# Substitutions in an antibody Fv against a DUF4406 protein

The target is a DUF4406 domain-containing protein from Candidatus Thorarchaeota.

Target sequence: MKSMKIYVAGPYSGSTLEEIQENVRRAMEAGLKIWKKGHFPYIPHLTHWPDMLARELEIEMDWEDYMNWHAPWVDHCDALFLLAESKGALLEYNRVKKDGKLVFHTLEEIPSVERALTWAQDCISDDI

Starting Fv, numbered sequentially along each chain: VH: DVQLQESGPGLVKPSQSLSLTCSVTGYSITGFAEWSWIRQFPGNKLEWMGYINSFGDAFFNPSLKSRFSITRDTSKNQFFLKLNSVTTEDTATYYCTRTEVSKPYIDFWGQGTSVTVSS VL: DIQLTQTTSSLSASLGDRVTISCRASQDIYGFINWYQQKPDGTVKLLIYYASKLASGVPSRFTASGSGRDYSLAISNLEQEDIATYFCQQYYGSPLTFGGGTKLEIK

All the structures described here, like every gain, loss or lack of change in binding, are computed rather than measured.

1. The first trial puts asparagine in place of VH Lys103; relative to the starting design, which serves as the template, predicted binding is essentially unchanged. This CDR-H3 lysine only grazes target His105, and the asparagine does the same, so the long, charged side chain seems to contribute little. The template keeps its lysine.

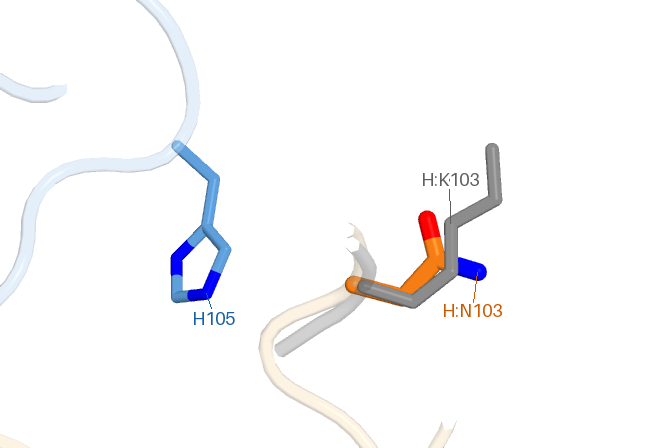
Asparagine in place of VH Lys103 beside target His105, with the old side chain in gray, the new one in orange and the target in blue. These views use one predicted model apiece and draw its polar contacts as dashes; some don't hold up in repeat predictions, and the text doesn't count them.

2. With tryptophan in place of VH Phe55 and histidine in place of VL Tyr30, the Fv is predicted to bind far more weakly than the template. In the template, Phe55 of CDR-H2 lies against Leu90 and Leu91 on a target helix, while Tyr30 of CDR-L1 rests on target Met1. One substitution adds bulk and the other brings a smaller, more polar ring. The variant cannot be placed reliably on the target, so its contacts cannot tell us which matters, and neither is kept.

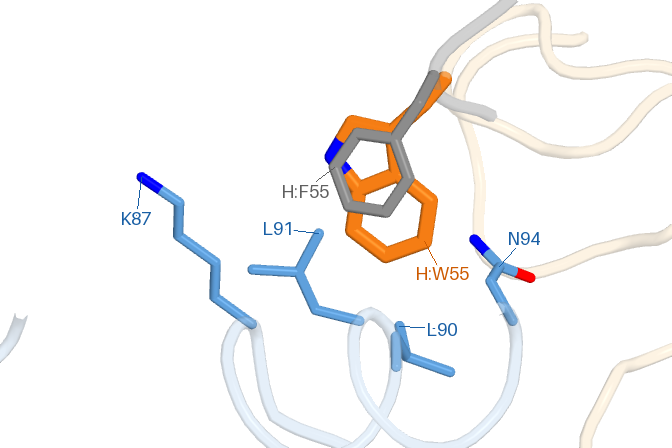
Tryptophan in place of VH Phe55, with target Lys87, Leu90, Leu91 and Asn94.

3. Phenylalanine in place of VL Tyr30, together with asparagine in place of VL Tyr92, is expected to impair binding severely. Both tyrosines pack against target Met1, and Tyr92, in CDR-L3, also reaches target Leu102. Asparagine offers much less surface to these nonpolar side chains, while phenylalanine keeps the ring but drops the hydroxyl. Either loss could be responsible, and the variant has no dependable binding geometry to inspect. Both tyrosines stay.

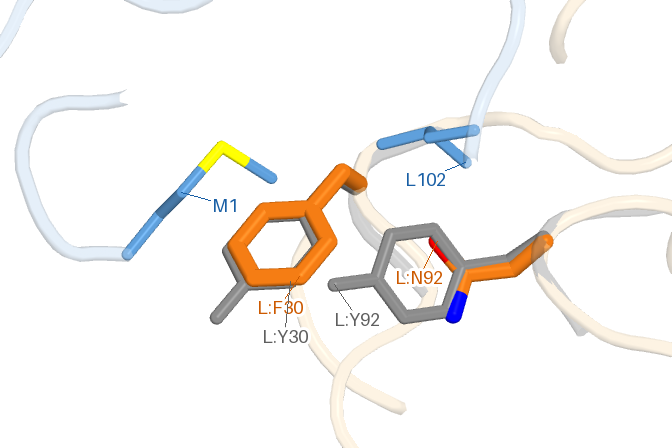
Asparagine in place of VL Tyr92 and phenylalanine in place of VL Tyr30, laid onto the template's pose, with target Met1 and Leu102.

4. The computed effect of valine in place of VH Pro104, judged against the template, is a large reduction in binding. The proline sits in CDR-H3 against target His105; with valine, no convincing arrangement of the complex emerges. Valine is also small and nonpolar, so my inference is that the proline ring matters for its particular shape or for the restraint it puts on the loop. Proline is retained.

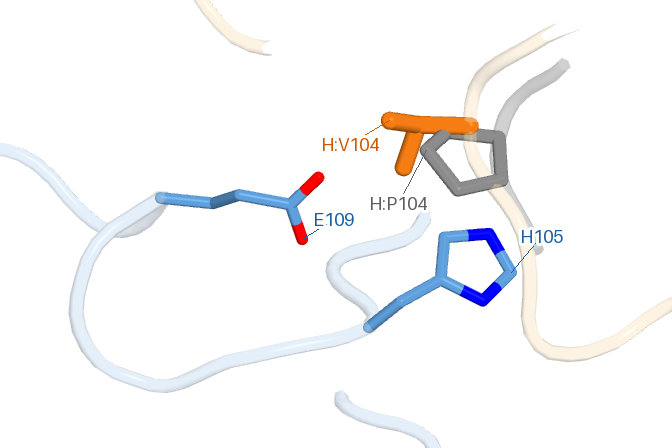
Valine in place of VH Pro104, with target His105 and Glu109.

5. On putting phenylalanine in place of VL Tyr91, the modelled complex weakens sharply. This CDR-L3 tyrosine only brushes target Glu109 in the template, yet without its hydroxyl the placement of the Fv becomes uncertain. So slight a contact does not explain so large a loss, although a hydroxyl is a plausible partner for a nearby carboxylate. The substitution is dropped.

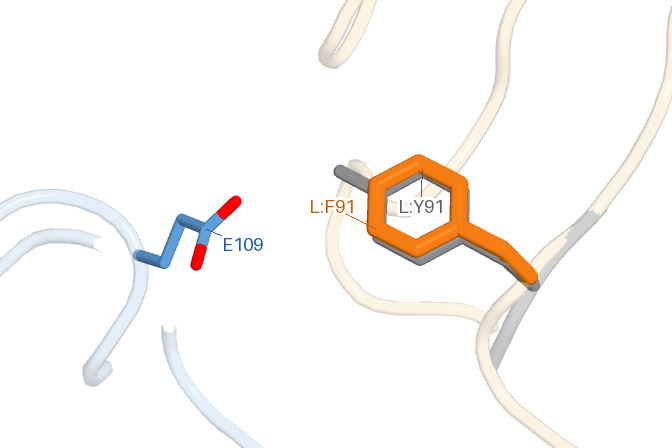
Phenylalanine in place of VL Tyr91, laid onto the template's pose, with target Glu109.

6. This trial puts asparagine in place of VL Tyr30 and valine in place of VL Lys53; relative to the template, predicted binding deteriorates greatly. The pair removes the ring that rests on target Met1 and the CDR-L2 charge that forms a salt bridge with target Glu108. Both are credible costs, but they come together, and the variant's own contacts are too uncertain to read. The template is unchanged.

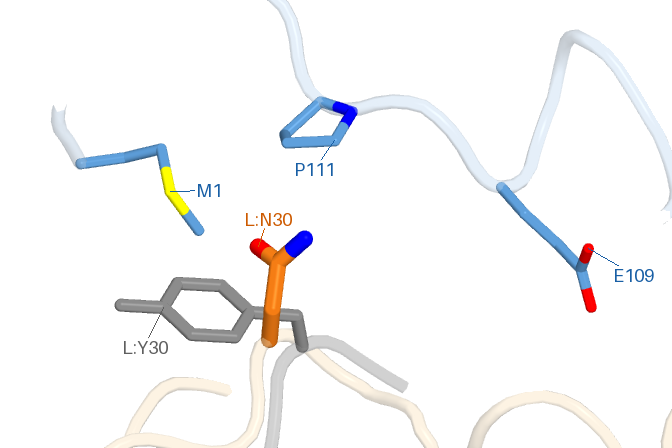
Asparagine in place of VL Tyr30, with target Met1, Glu109 and Pro111.

7. With phenylalanine in place of VL Tyr50, the Fv is predicted to bind more strongly. The CDR-L2 tyrosine packs against target Glu108 and Glu109 and hydrogen-bonds to the Glu108 backbone. Phenylalanine keeps the packing and gives up the bond, and elsewhere VH Asn53 loses its contact with target Asn94. These losses do not account for a gain; perhaps the hydrogen bond never repays the cost of taking the hydroxyl out of water. This variant becomes the template.

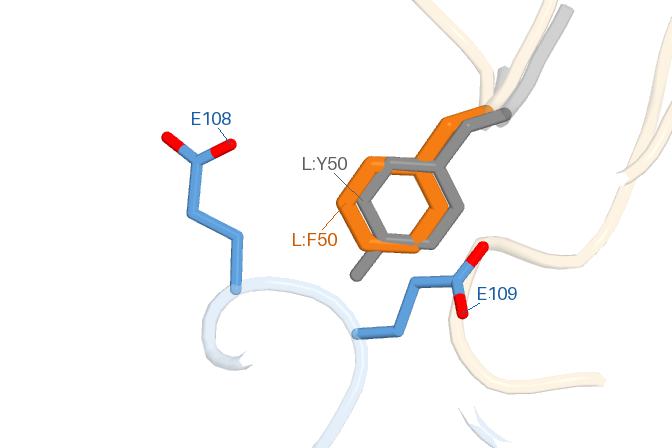
Phenylalanine in place of VL Tyr50, with target Glu108 and Glu109.

8. Phenylalanine in place of VL Tyr92 is expected to make no real difference to binding. The new ring lies against target Met1 and Leu102 just as the tyrosine does, which suggests that the ring does the work on this nonpolar patch and the hydroxyl is dispensable. Tyr92 remains in the template.

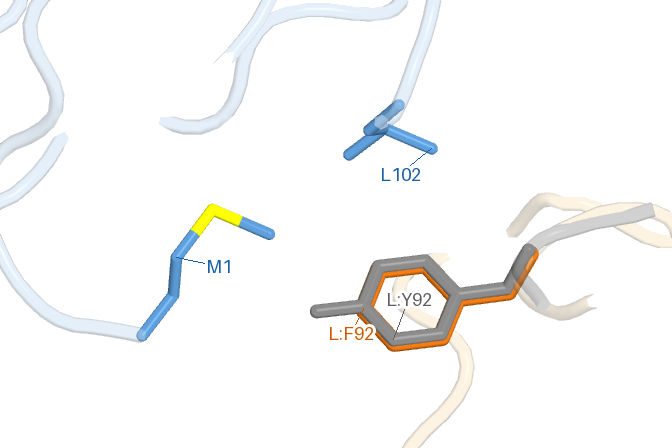
Phenylalanine in place of VL Tyr92, with target Met1 and Leu102.

9. The computed effect of asparagine in place of VH Lys103, now judged against the template carrying VL Phe50, is about neutral. As in the first trial, either residue makes only glancing contact with target His105, and the lysine stays.

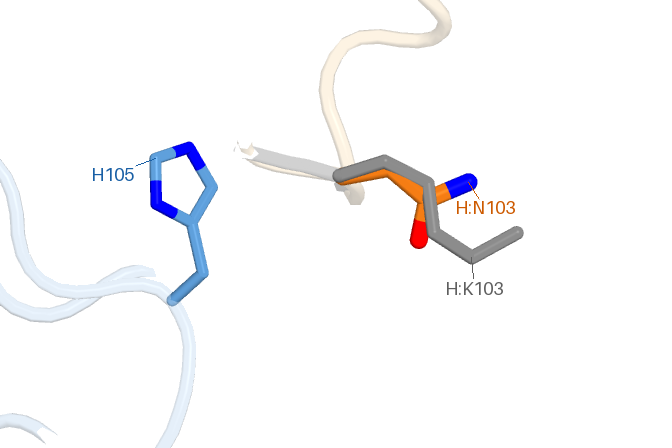
Asparagine in place of VH Lys103, with target His105.

10. With arginine in place of VH Lys103, the modelled complex holds together about as well as before. Arginine preserves the positive charge in a broader group, but like lysine it scarcely meets target His105. Since lysine, asparagine and arginine behave alike, this side chain appears peripheral to the interface. Arginine is not carried forward.

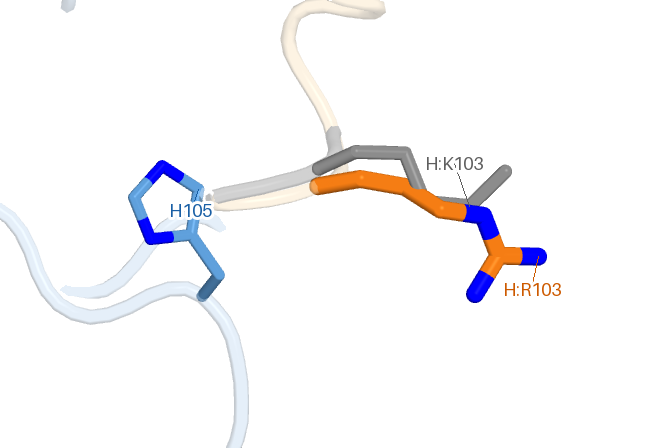
Arginine in place of VH Lys103, with target His105.

11. This trial puts lysine in place of VL Phe32; relative to the template, predicted binding deteriorates. The CDR-L1 phenylalanine spans target Leu102, Phe104 and Glu109. Lysine keeps only the packing against Phe104 and adds a hydrogen bond to the backbone of target Val103. Elsewhere, VH Val101 gains a backbone hydrogen bond with target His105, and VL Tyr30 meets target Pro111. Apparently these additions cannot make up for an aromatic ring on a largely hydrophobic surface, and Phe32 is kept.

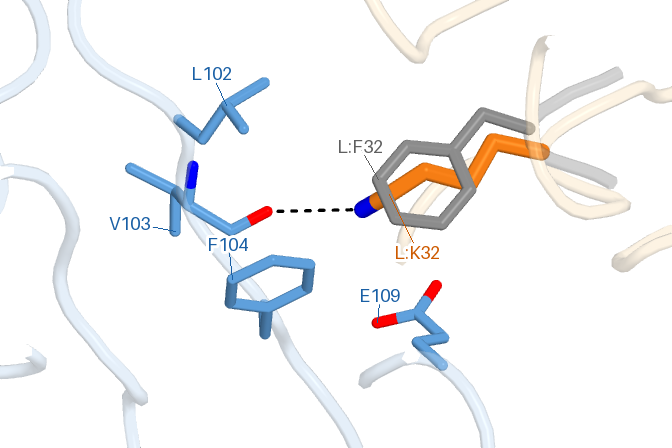
Lysine in place of VL Phe32, with target Leu102, Val103, Phe104 and Glu109.

12. With aspartate in place of VH Phe55, the Fv is predicted to bind more strongly. The packing against target Leu90 and Leu91 gives way to a hydrogen bond with target Asn94, and neighbouring VH Ser54 now bonds to Asn94 too. In CDR-H3, VH Val101 gains packing against target Glu85, while VH Ser102 loses its backbone hydrogen bond to that residue. A short polar side chain seems to let CDR-H2 engage the Asn94 amide, which may be worth more than covering the leucines. Asp55 joins the template.

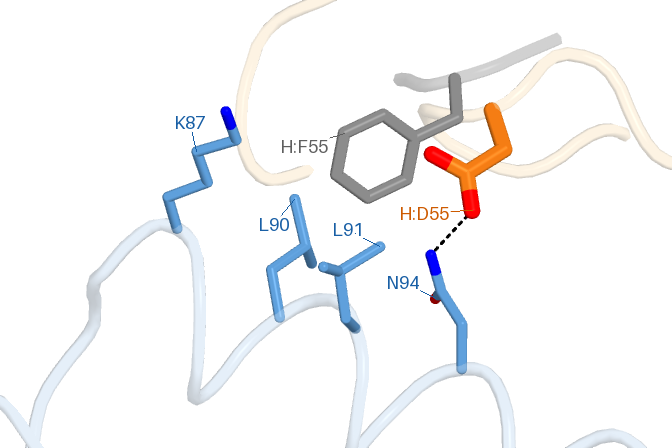
Aspartate in place of VH Phe55, with target Lys87, Leu90, Leu91 and Asn94.

13. Tryptophan in place of VH Asp55 is expected to impair binding greatly. The indole spreads over target Leu90, Leu91 and Asn94, but the hydrogen bonds from VH Asp55 and Ser54 to Asn94 disappear. So do the template's salt bridge from VH Glu34 to target Lys97 and the packing of VH Phe32 against target Ser86. Both aromatic residues seen here fare worse than aspartate, plausibly because a bulky ring keeps nearby polar groups from their partners. Aspartate stays.

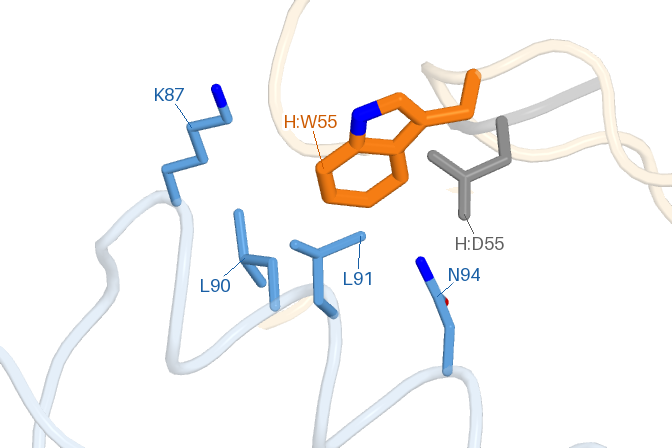
Tryptophan in place of VH Asp55, with target Lys87, Leu90, Leu91 and Asn94.

14. The computed effect of leucine in place of VH Phe59, judged against the template, is roughly neutral. The CDR-H2 phenylalanine lies against target Lys98, whereas leucine only skims target Lys97 and Lys98, and VH Asn53 regains its contact with target Asn94. Either the ring contributes little or the changes offset each other. The template retains Phe59.

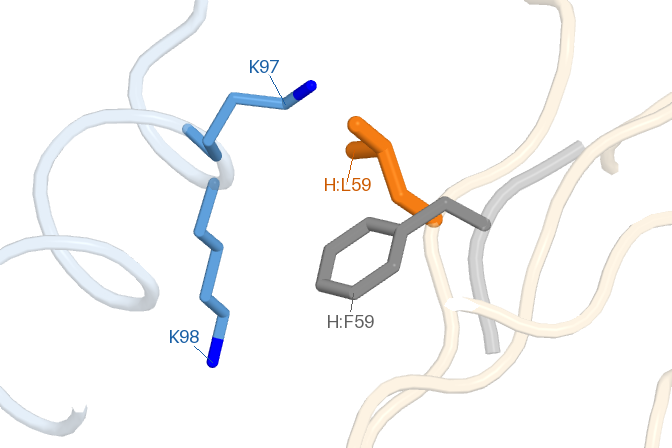
Leucine in place of VH Phe59, with target Lys97 and Lys98.

15. On putting aspartate in place of VH Glu34 and lysine in place of VL Gly31, the modelled complex strengthens. In CDR-H1, the shorter acid keeps the hydrogen bond and packing with target Tyr93 but loses the salt bridge to target Lys97. In CDR-L1, neither glycine nor lysine makes lasting contact with the target. Elsewhere, VH Asn53 settles against target Asn94 and VH Ser54 against target Leu90, while VH Glu100 comes close to the like charge of target Glu85. The shorter acid may let VH sit more snugly on the helix, or the lysine may complement the target's acidic residues from a distance, but the trial does not separate them. Both enter the template.

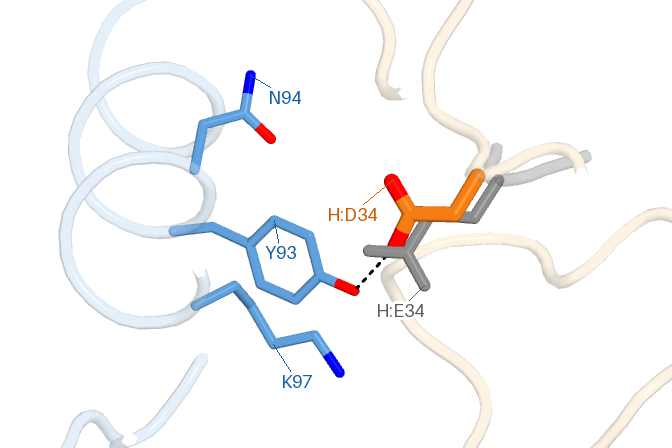
Aspartate in place of VH Glu34, with target Tyr93, Asn94 and Lys97.

16. This trial puts histidine in place of VH Val101 and asparagine in place of VH Ser102; relative to the template, predicted binding deteriorates sharply. In the template's CDR-H3, Val101 nestles among target Leu82, Glu85, Leu90 and Tyr93, while Ser102 lies against Glu85 and hydrogen-bonds to it. Both replacements are larger, and histidine brings polarity into a mostly nonpolar site. Crowding is a reasonable guess, but the variant gives no trustworthy structure of the complex and neither substitution is tested alone. Both are dropped.

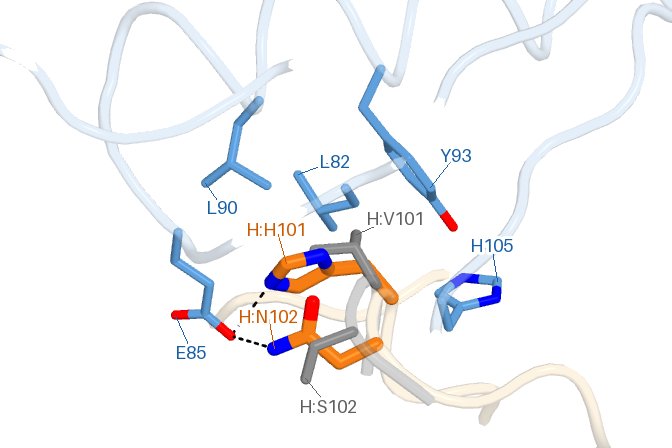
Histidine in place of VH Val101 and asparagine in place of VH Ser102, with target Leu82, Glu85, Leu90, Tyr93 and His105.

The best design overall is the template from trial 15, carrying VH Asp34 and Asp55 with VL Lys31 and Phe50. It is predicted to bind far better than the starting Fv, and its interface is modelled with confidence.

Final sequence: VH: DVQLQESGPGLVKPSQSLSLTCSVTGYSITGFADWSWIRQFPGNKLEWMGYINSDGDAFFNPSLKSRFSITRDTSKNQFFLKLNSVTTEDTATYYCTRTEVSKPYIDFWGQGTSVTVSS VL: DIQLTQTTSSLSASLGDRVTISCRASQDIYKFINWYQQKPDGTVKLLIYFASKLASGVPSRFTASGSGRDYSLAISNLEQEDIATYFCQQYYGSPLTFGGGTKLEIK

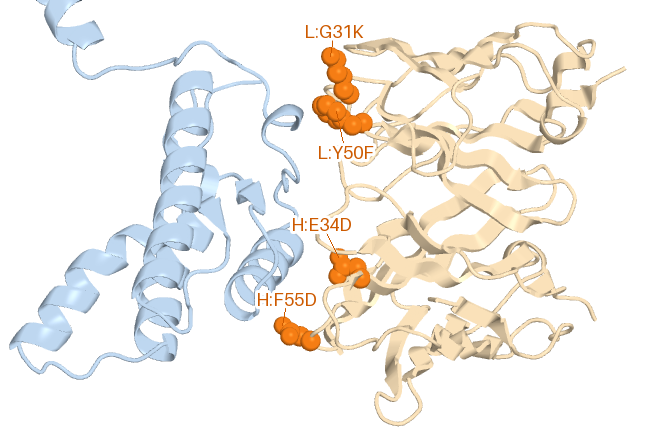
The whole final complex, with the target in pale blue, the Fv in pale orange and the side chains that differ from the start as orange spheres.

On the VH side, the predictions favor compact side chains against the target helix bearing Leu90, Tyr93 and Asn94. VH Ser54 and Asp55 hydrogen-bond to Asn94, VH Asp34 engages Tyr93, and VH Val101 fills the nonpolar site beside it. VH Phe32 and Ser102 hold the target loop at Glu85, and VH Pro104 meets target His105.

On the VL side, they favor aromatic rings: Tyr30 on target Met1, tyrosine or phenylalanine at position 92 on target Met1 and Leu102, Phe32 on target Leu102 and Phe104, and Phe50 on target Glu108 and Glu109. Those acids also take polar partners in the final model, with a salt bridge from VL Lys53 to Glu108 and a hydrogen bond from VL Tyr91 to Glu109. Each tyrosine hydroxyl therefore needs its own judgment, since removing it is predicted to help at VL 50, matter little at VL 92 and cost heavily at VL 91.

VH positions 59 and 103 tolerate the substitutions tried. The predictions argue against a large aromatic at VH 55, valine at VH 104 and lysine at VL 32. On the less direct evidence of paired substitutions, they also discourage enlarging VH Val101 and Ser102 together, or replacing VL Tyr30 along with VL Lys53 or the ring of VL Tyr92.